Target, the RNA-binding protein Hfq from Microvirga: MSAQSISTLQDTFLKHLRDNRGEVTIFLANGIRLQGQIKSFDNFTVQLVRGNGTQIVYKHAISAIHPVEPVELTDPASLG

Starting antibody Fv: VH: EVTLKESGPALVKPTQTLTLTCTFSGFSLSTRYFSVGWIRQPPGKALEWLANIYSRDLKFYNPSLKNRLTISKDTSKNQVVLTMTNMDPVDTATYYCARDSEQAMDVWGQGTMVTVSS VL: DIQMTQSPSSLSASVGDRVTITCLASEDILNFLAWYQQKPGKAPKLLIYAADKLQSGVPSRFSGSGSGTDYTLTISSLQPEDFATYYCQQGLSFPLTFGGGTKVEIK

The site lies mostly on strands of Hfq. Target Arg33 forms a salt bridge with VH Asp100 and is surrounded by VH Tyr54, VH Gln103 and the CDR-L3 loop. VH also covers target Thr25, Phe27 and His66 to Val68, while VL meets target Gly31 to Leu34 and Arg50.

Binder residues are marked VH or VL, and numbering is sequential along each chain. All structures and binding effects here are computed predictions, with no measurement behind them. Each variant is made from the best design so far, called the template, and compared with it.

## Variant 1: VH Y54M

Q: Describe the predicted binding consequence of the VH Y54M variant.

A: Decline. In CDR-H2, VH Tyr54 rests against target Phe27 and hydrogen-bonds to target Arg33. Methionine is hydrophobic but has neither the ring nor the hydroxyl, so it probably serves both partners less well. The variant cannot be placed reliably on Hfq, leaving its own contacts unknown. The starting design remains the template.

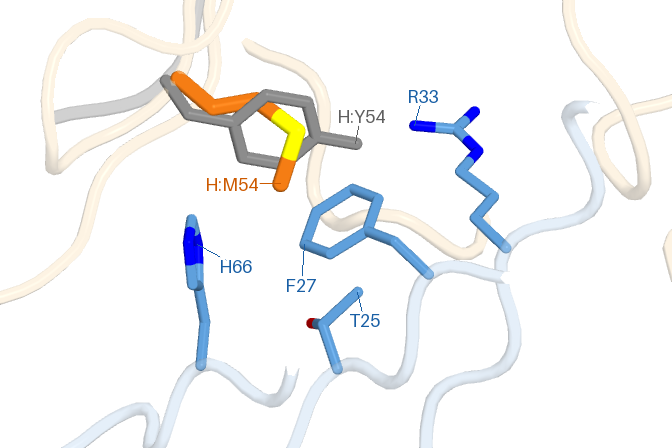
VH Y54M overlaid on the template's pose, with the old side chain gray, the new one orange, and target Thr25, Phe27, Arg33 and His66 blue. The close-ups each come from a single predicted structure, whose polar contacts are dashed; only those that persist from model to model count as bonds in the text.

## Variant 2: VL L92W

Q: Would one expect the VL L92W variant to bind Hfq less well than the template?

A: Yes, much weaker binding is predicted. VL Leu92, in CDR-L3, lies against target Ile32 while its backbone hydrogen-bonds to that of target Arg33. No dependable arrangement emerges for tryptophan, but its bulky indole may keep the two backbones from pairing. Leucine stays.

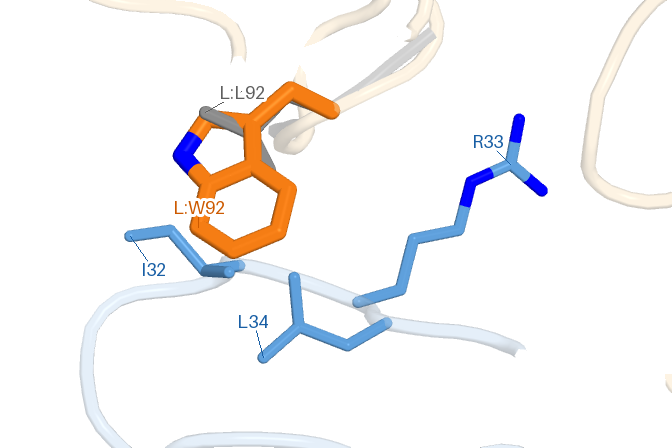
VL L92W overlaid on the template's pose, beside target Ile32, Arg33 and Leu34.

## Variant 3: VL G91I

Q: Consider VL G91I. Does it raise, lower, or preserve predicted binding?

A: Lowers it. VL Gly91, also in CDR-L3, hydrogen-bonds to target Arg33 through its backbone. Glycine fits tight spaces and allows backbone angles that a branched residue resists, so isoleucine could crowd or reshape the loop. This is an inference, since the variant's pose is uncertain. The mutation is dropped.

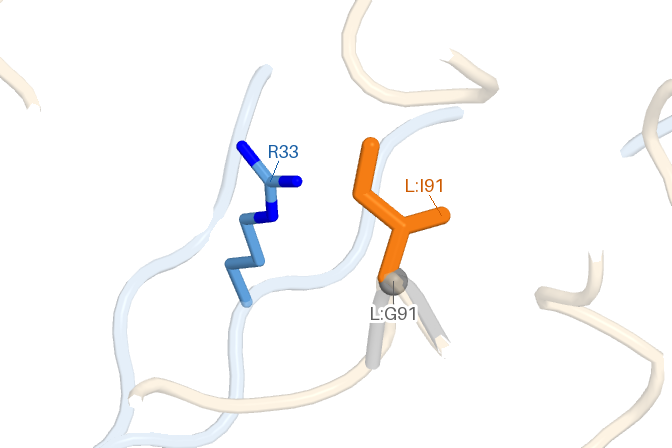
VL G91I overlaid on the template's pose, with target Arg33.

## Variant 4: VL G91Y

Q: Please excuse the basic question, but what does VL G91Y do to affinity for Hfq?

A: It is predicted to reduce it sharply. The same backbone bond to target Arg33 is at stake, and again there is no trustworthy structure to inspect. Tyrosine is larger than isoleucine and costs more, which suggests that the position has little room for a side chain. Glycine is retained.

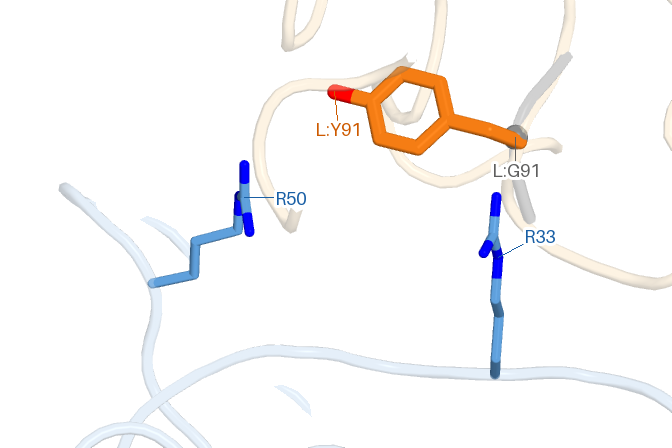
VL G91Y overlaid on the template's pose, with target Arg33 and Arg50.

## Variant 5: VL F94L

Q: How would you describe the impact of VL F94L on binding?

A: Negative, according to the prediction. VL Phe94 in CDR-L3 makes a backbone-to-backbone hydrogen bond with target Gly31 and lies against target Arg33. A flat aromatic ring is a good partner for arginine, and leucine may be a poorer one despite being hydrophobic. Where the leucine would sit is unresolved, and the template is unchanged.

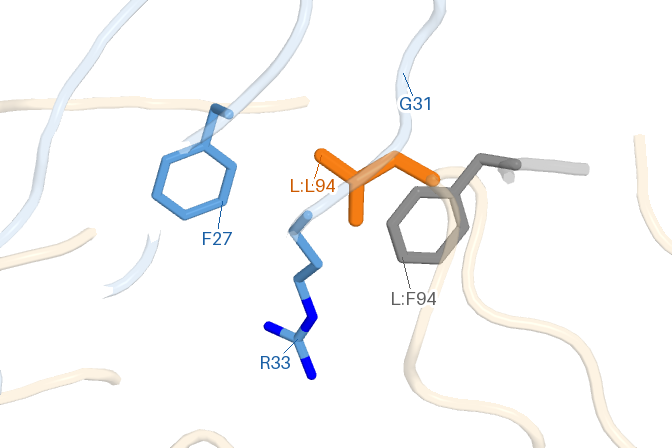
VL F94L with target Phe27, Gly31 and Arg33.

## Variant 6: VL F32W

Q: With VL F32W, is binding to Hfq tightened or loosened?

A: Loosened, by the look of the prediction. VL Phe32, in CDR-L1, touches target Leu34 and Arg50. Tryptophan is still aromatic, so its larger size or different shape is the likelier problem, though the modelled complex is too uncertain to show a clash. The mutation is not kept.

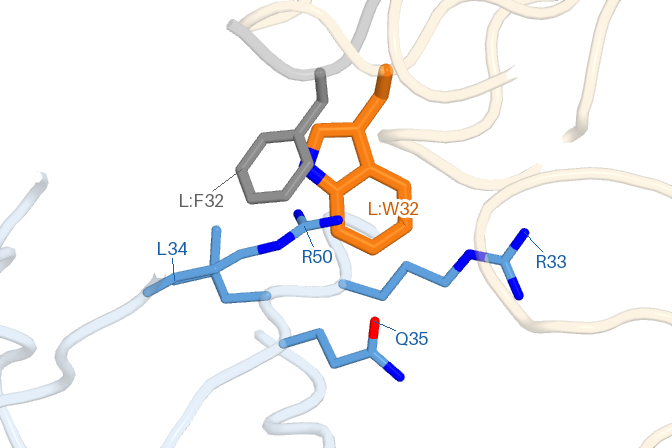
VL F32W with target Arg33, Leu34, Gln35 and Arg50.

## Variant 7: VL L92D

Q: Describe the expected binding consequence of the VL L92D variant or two.

A: Steep decline. VL Leu92 gives target Ile32 a nonpolar neighbor, whereas aspartate would bring a charge that is costly to bury, next to the backbone pairing with target Arg33. No reliable pose confirms this. Together with tryptophan, the result suggests that the position needs both hydrophobicity and moderate size, and leucine again stays.

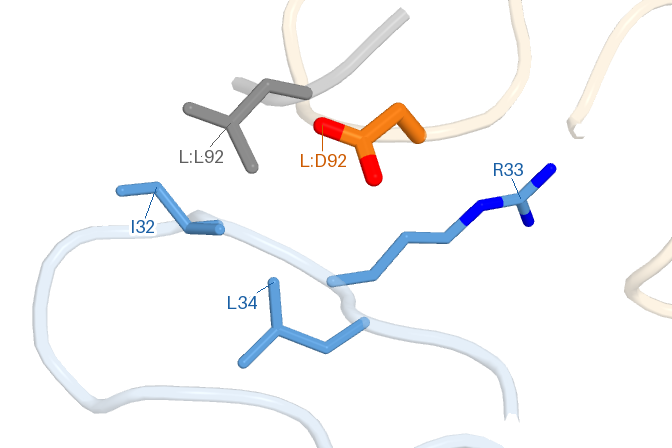
VL L92D with target Ile32, Arg33 and Leu34.

## Variant 8: VL F94T

Q: Would one expect the VL F94T variant to bind Hfq less well than the template?

A: Yes, far weaker binding is expected. Small, polar threonine could cover little of target Arg33, and its branching might disturb the backbone bond to target Gly31. Its contacts cannot be assigned, but the order of phenylalanine, then leucine, then threonine fits a need for a broad, preferably aromatic surface. VL Phe94 remains.

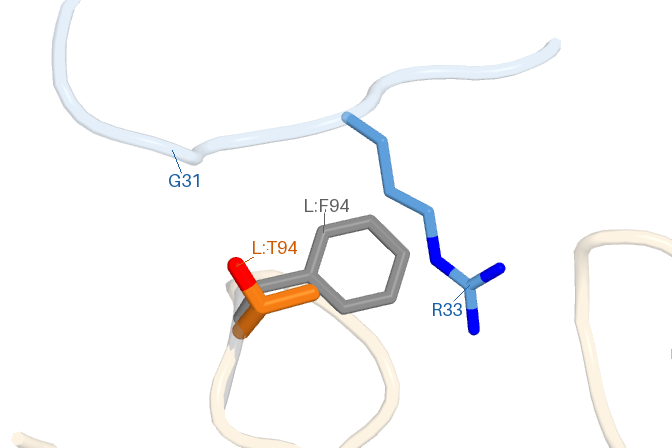
VL F94T overlaid on the template's pose, near target Gly31 and Arg33.

## Variant 9: VH Q103L

Q: Consider VH Q103L. Does it raise, lower, or preserve computed binding?

A: Lowers it greatly. VH Gln103, in CDR-H3, leans on target Arg33 and hydrogen-bonds to the backbone of target Arg33 and Gln35. A leucine side chain cannot form such bonds and apparently offers too little in exchange, although the variant has no settled pose to check. The template stands.

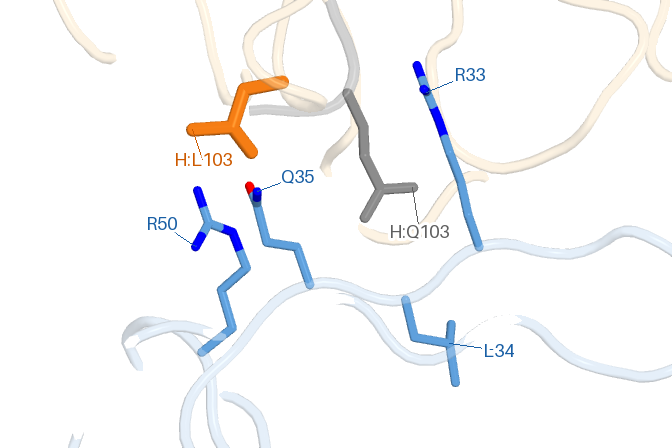
VH Q103L with target Arg33, Leu34, Gln35 and Arg50.

## Variant 10: VH R56S

Q: A basic question, perhaps, but what does VH R56S do to affinity?

A: It raises the predicted affinity. VH Arg56, in CDR-H2, lies against target His66 and Pro67. Serine gives up the proline but keeps touching the histidine and adds a hydrogen bond to it.

Nearby, VH Tyr33 switches its hydrogen bond from target Thr25 to target His66, which VH Tyr54 now touches too. VH Glu102 also ceases to sit near the like charge of target Glu23. A short polar side chain seems to let VH settle more comfortably around the histidine. This variant becomes the template.

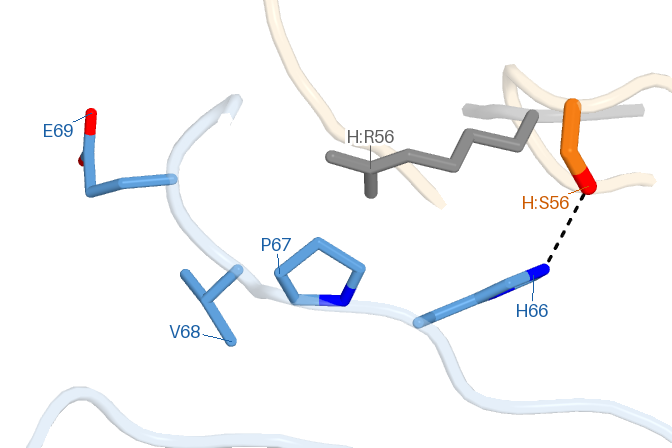
VH R56S with target His66, Pro67, Val68 and Glu69.

## Variant 11: VL F32Y

Q: How would you describe the impact of VL F32Y on binding?

A: Positive, as modelled. In the current template, VL Phe32 contacts target Gln35 and Arg50. Tyrosine rests against target Leu34 and Arg50 and hydrogen-bonds to the backbone of target Gln35. Its hydroxyl plausibly adds a polar anchor without the width of tryptophan.

Elsewhere, VH Gln103 gains a hydrogen bond to target Arg33, while VH Tyr33 loses its bond to target His66. The mutation joins VH R56S in the template.

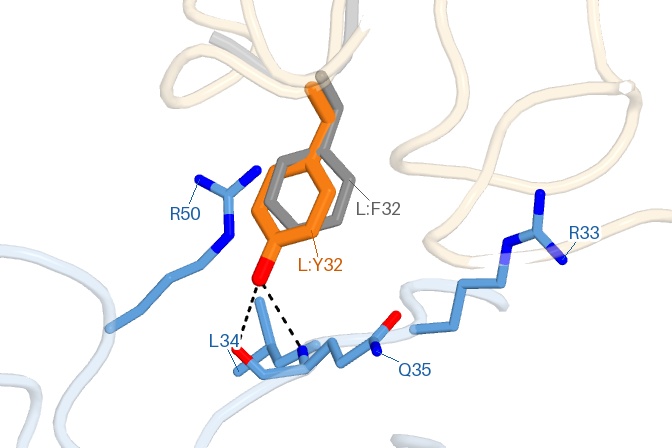
VL F32Y with target Arg33, Leu34, Gln35 and Arg50.

## Variant 12: VH T31K

Q: With VH T31K, is binding tightened or loosened?

A: Seemingly neither, as predicted binding is about the same. Neither threonine nor lysine at this CDR-H1 position keeps a lasting contact with Hfq, which may be why the added length and charge matter little. The hydrogen bond from VH Gln103 to target Arg33 disappears at no evident cost. The template keeps VH Thr31.

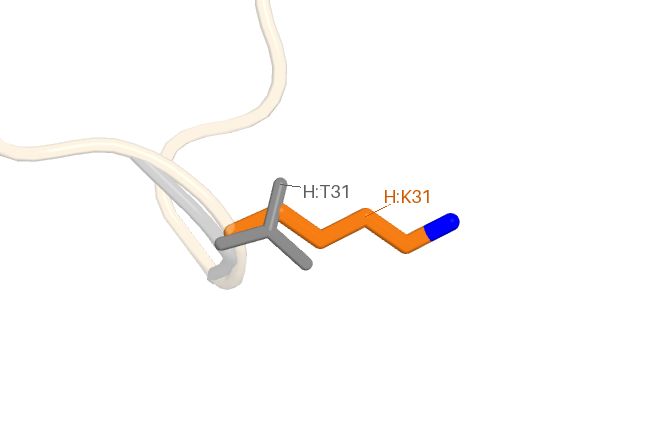
VH T31K, with the template overlaid on the variant's pose and no target residue near enough to draw.

## Variant 13: VL A50Y

Q: Describe the modelled binding consequence of the VL A50Y variant.

A: Decline. VL Ala50, in CDR-L2, only grazes target Arg50. Tyrosine makes fuller contact with that arginine, but VL Tyr32 loses its own, so the new ring may simply displace a better partner. VH Gln103 also loses its hydrogen bond to target Arg33, though the same loss is tolerated with VH T31K. Alanine stays.

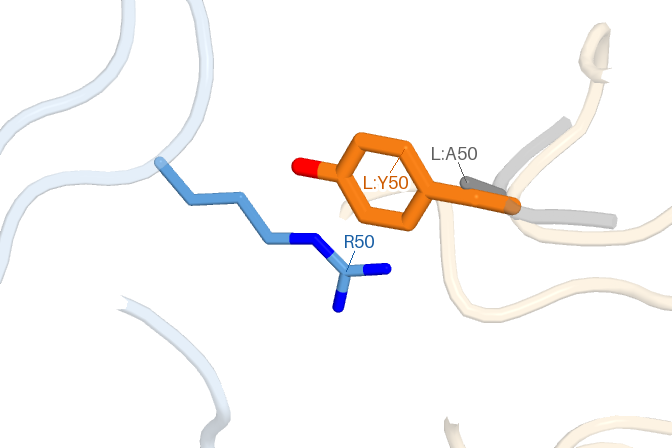
VL A50Y with target Arg50.

## Variant 14: VH Q103F

Q: Would one expect the VH Q103F variant to bind Hfq less well than the template?

A: No; better binding is predicted. In this template, VH Gln103 hydrogen-bonds to target Arg33 and touches both it and target Gln35. Phenylalanine gives up the bond but spreads across target Thr25, Arg33, Leu34 and Gln35. In addition, VH Arg32 gains a salt bridge with target Glu69, and VH Tyr33 regains its hydrogen bond to target His66.

Given the result with leucine, hydrophobicity alone is an unlikely explanation. A broad, flat ring may cover enough surface to repay the lost polar contact. However, leucine is tested on an earlier template, so the surroundings could also matter. VH Q103F is carried forward.

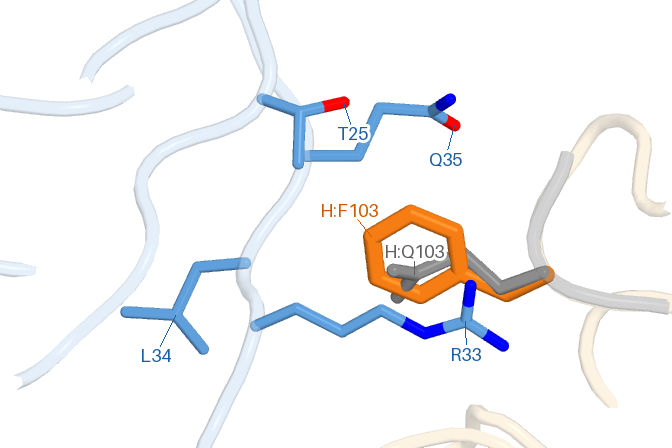
VH Q103F, with the template overlaid on the variant's pose, beside target Thr25, Arg33, Leu34 and Gln35.

## Variant 15: VH S56N

Q: Consider VH S56N. Does it raise, lower, or preserve predicted binding?

A: Lowers it. VH Ser56 hydrogen-bonds to target His66, whereas asparagine merely touches it. VH Ser55 picks up a bond to that histidine, but VH Tyr33 loses its bond and VH Leu58 its contact there. VH Tyr33 also shifts from target Val68 to target Pro67. Like arginine, asparagine may be too large for the arrangement that serine permits. Serine is retained.

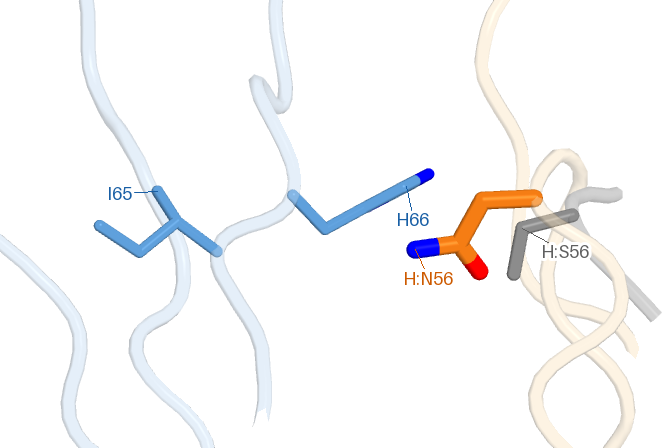
VH S56N with target Ile65 and His66.

## What Hfq asks of a binder

The best design carries VH R56S, VH Q103F and VL F32Y. It is predicted to bind far better than the start, with moderate confidence in the modelled interface.

Its sequence: VH: EVTLKESGPALVKPTQTLTLTCTFSGFSLSTRYFSVGWIRQPPGKALEWLANIYSSDLKFYNPSLKNRLTISKDTSKNQVVLTMTNMDPVDTATYYCARDSEFAMDVWGQGTMVTVSS VL: DIQMTQSPSSLSASVGDRVTITCLASEDILNYLAWYQQKPGKAPKLLIYAADKLQSGVPSRFSGSGSGTDYTLTISSLQPEDFATYYCQQGLSFPLTFGGGTKVEIK

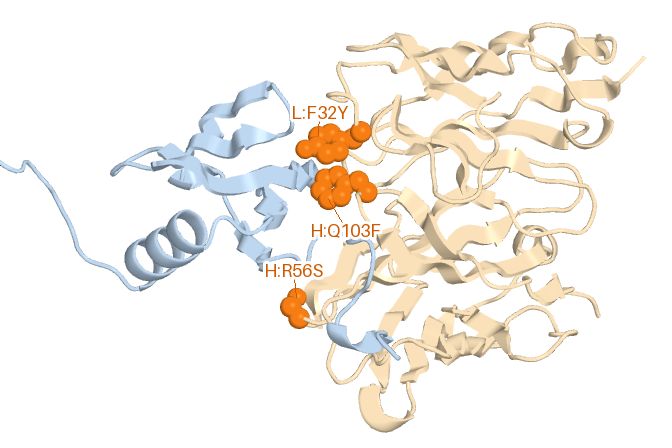
The whole final complex, with Hfq pale blue, the binder pale orange and the side chains that differ from the start as orange spheres.

The predictions favor enclosing target Arg33 with aromatic side chains at VH 54, VH 103 and VL 94, alongside the salt bridge from VH Asp100, which is never varied. In CDR-L3, whose backbone bonds to target Gly31 and Arg33, they favor glycine at VL 91 and a medium-sized nonpolar leucine at VL 92 against target Ile32.

On one flank, they prefer tyrosine at VL 32, touching target Leu34 and Arg50 and bonding to the backbone of target Gln35, with a small residue at VL 50. On the other, they prefer a small hydrogen-bonding serine at VH 56 beside target His66. VH Tyr33, Leu58 and Phe60 help cover the patch formed by target Phe27 and His66, and VH Arg32 pairs with target Glu69 and Asp75, though no variant tests these binder residues.

The predictions disfavor bulk at VL 91 and VL 50, tryptophan at VL 32 or VL 92, a negative charge at VL 92, and longer side chains at VH 56. They also count against leucine at VH 103 and against removing the ring at VH 54 or VL 94.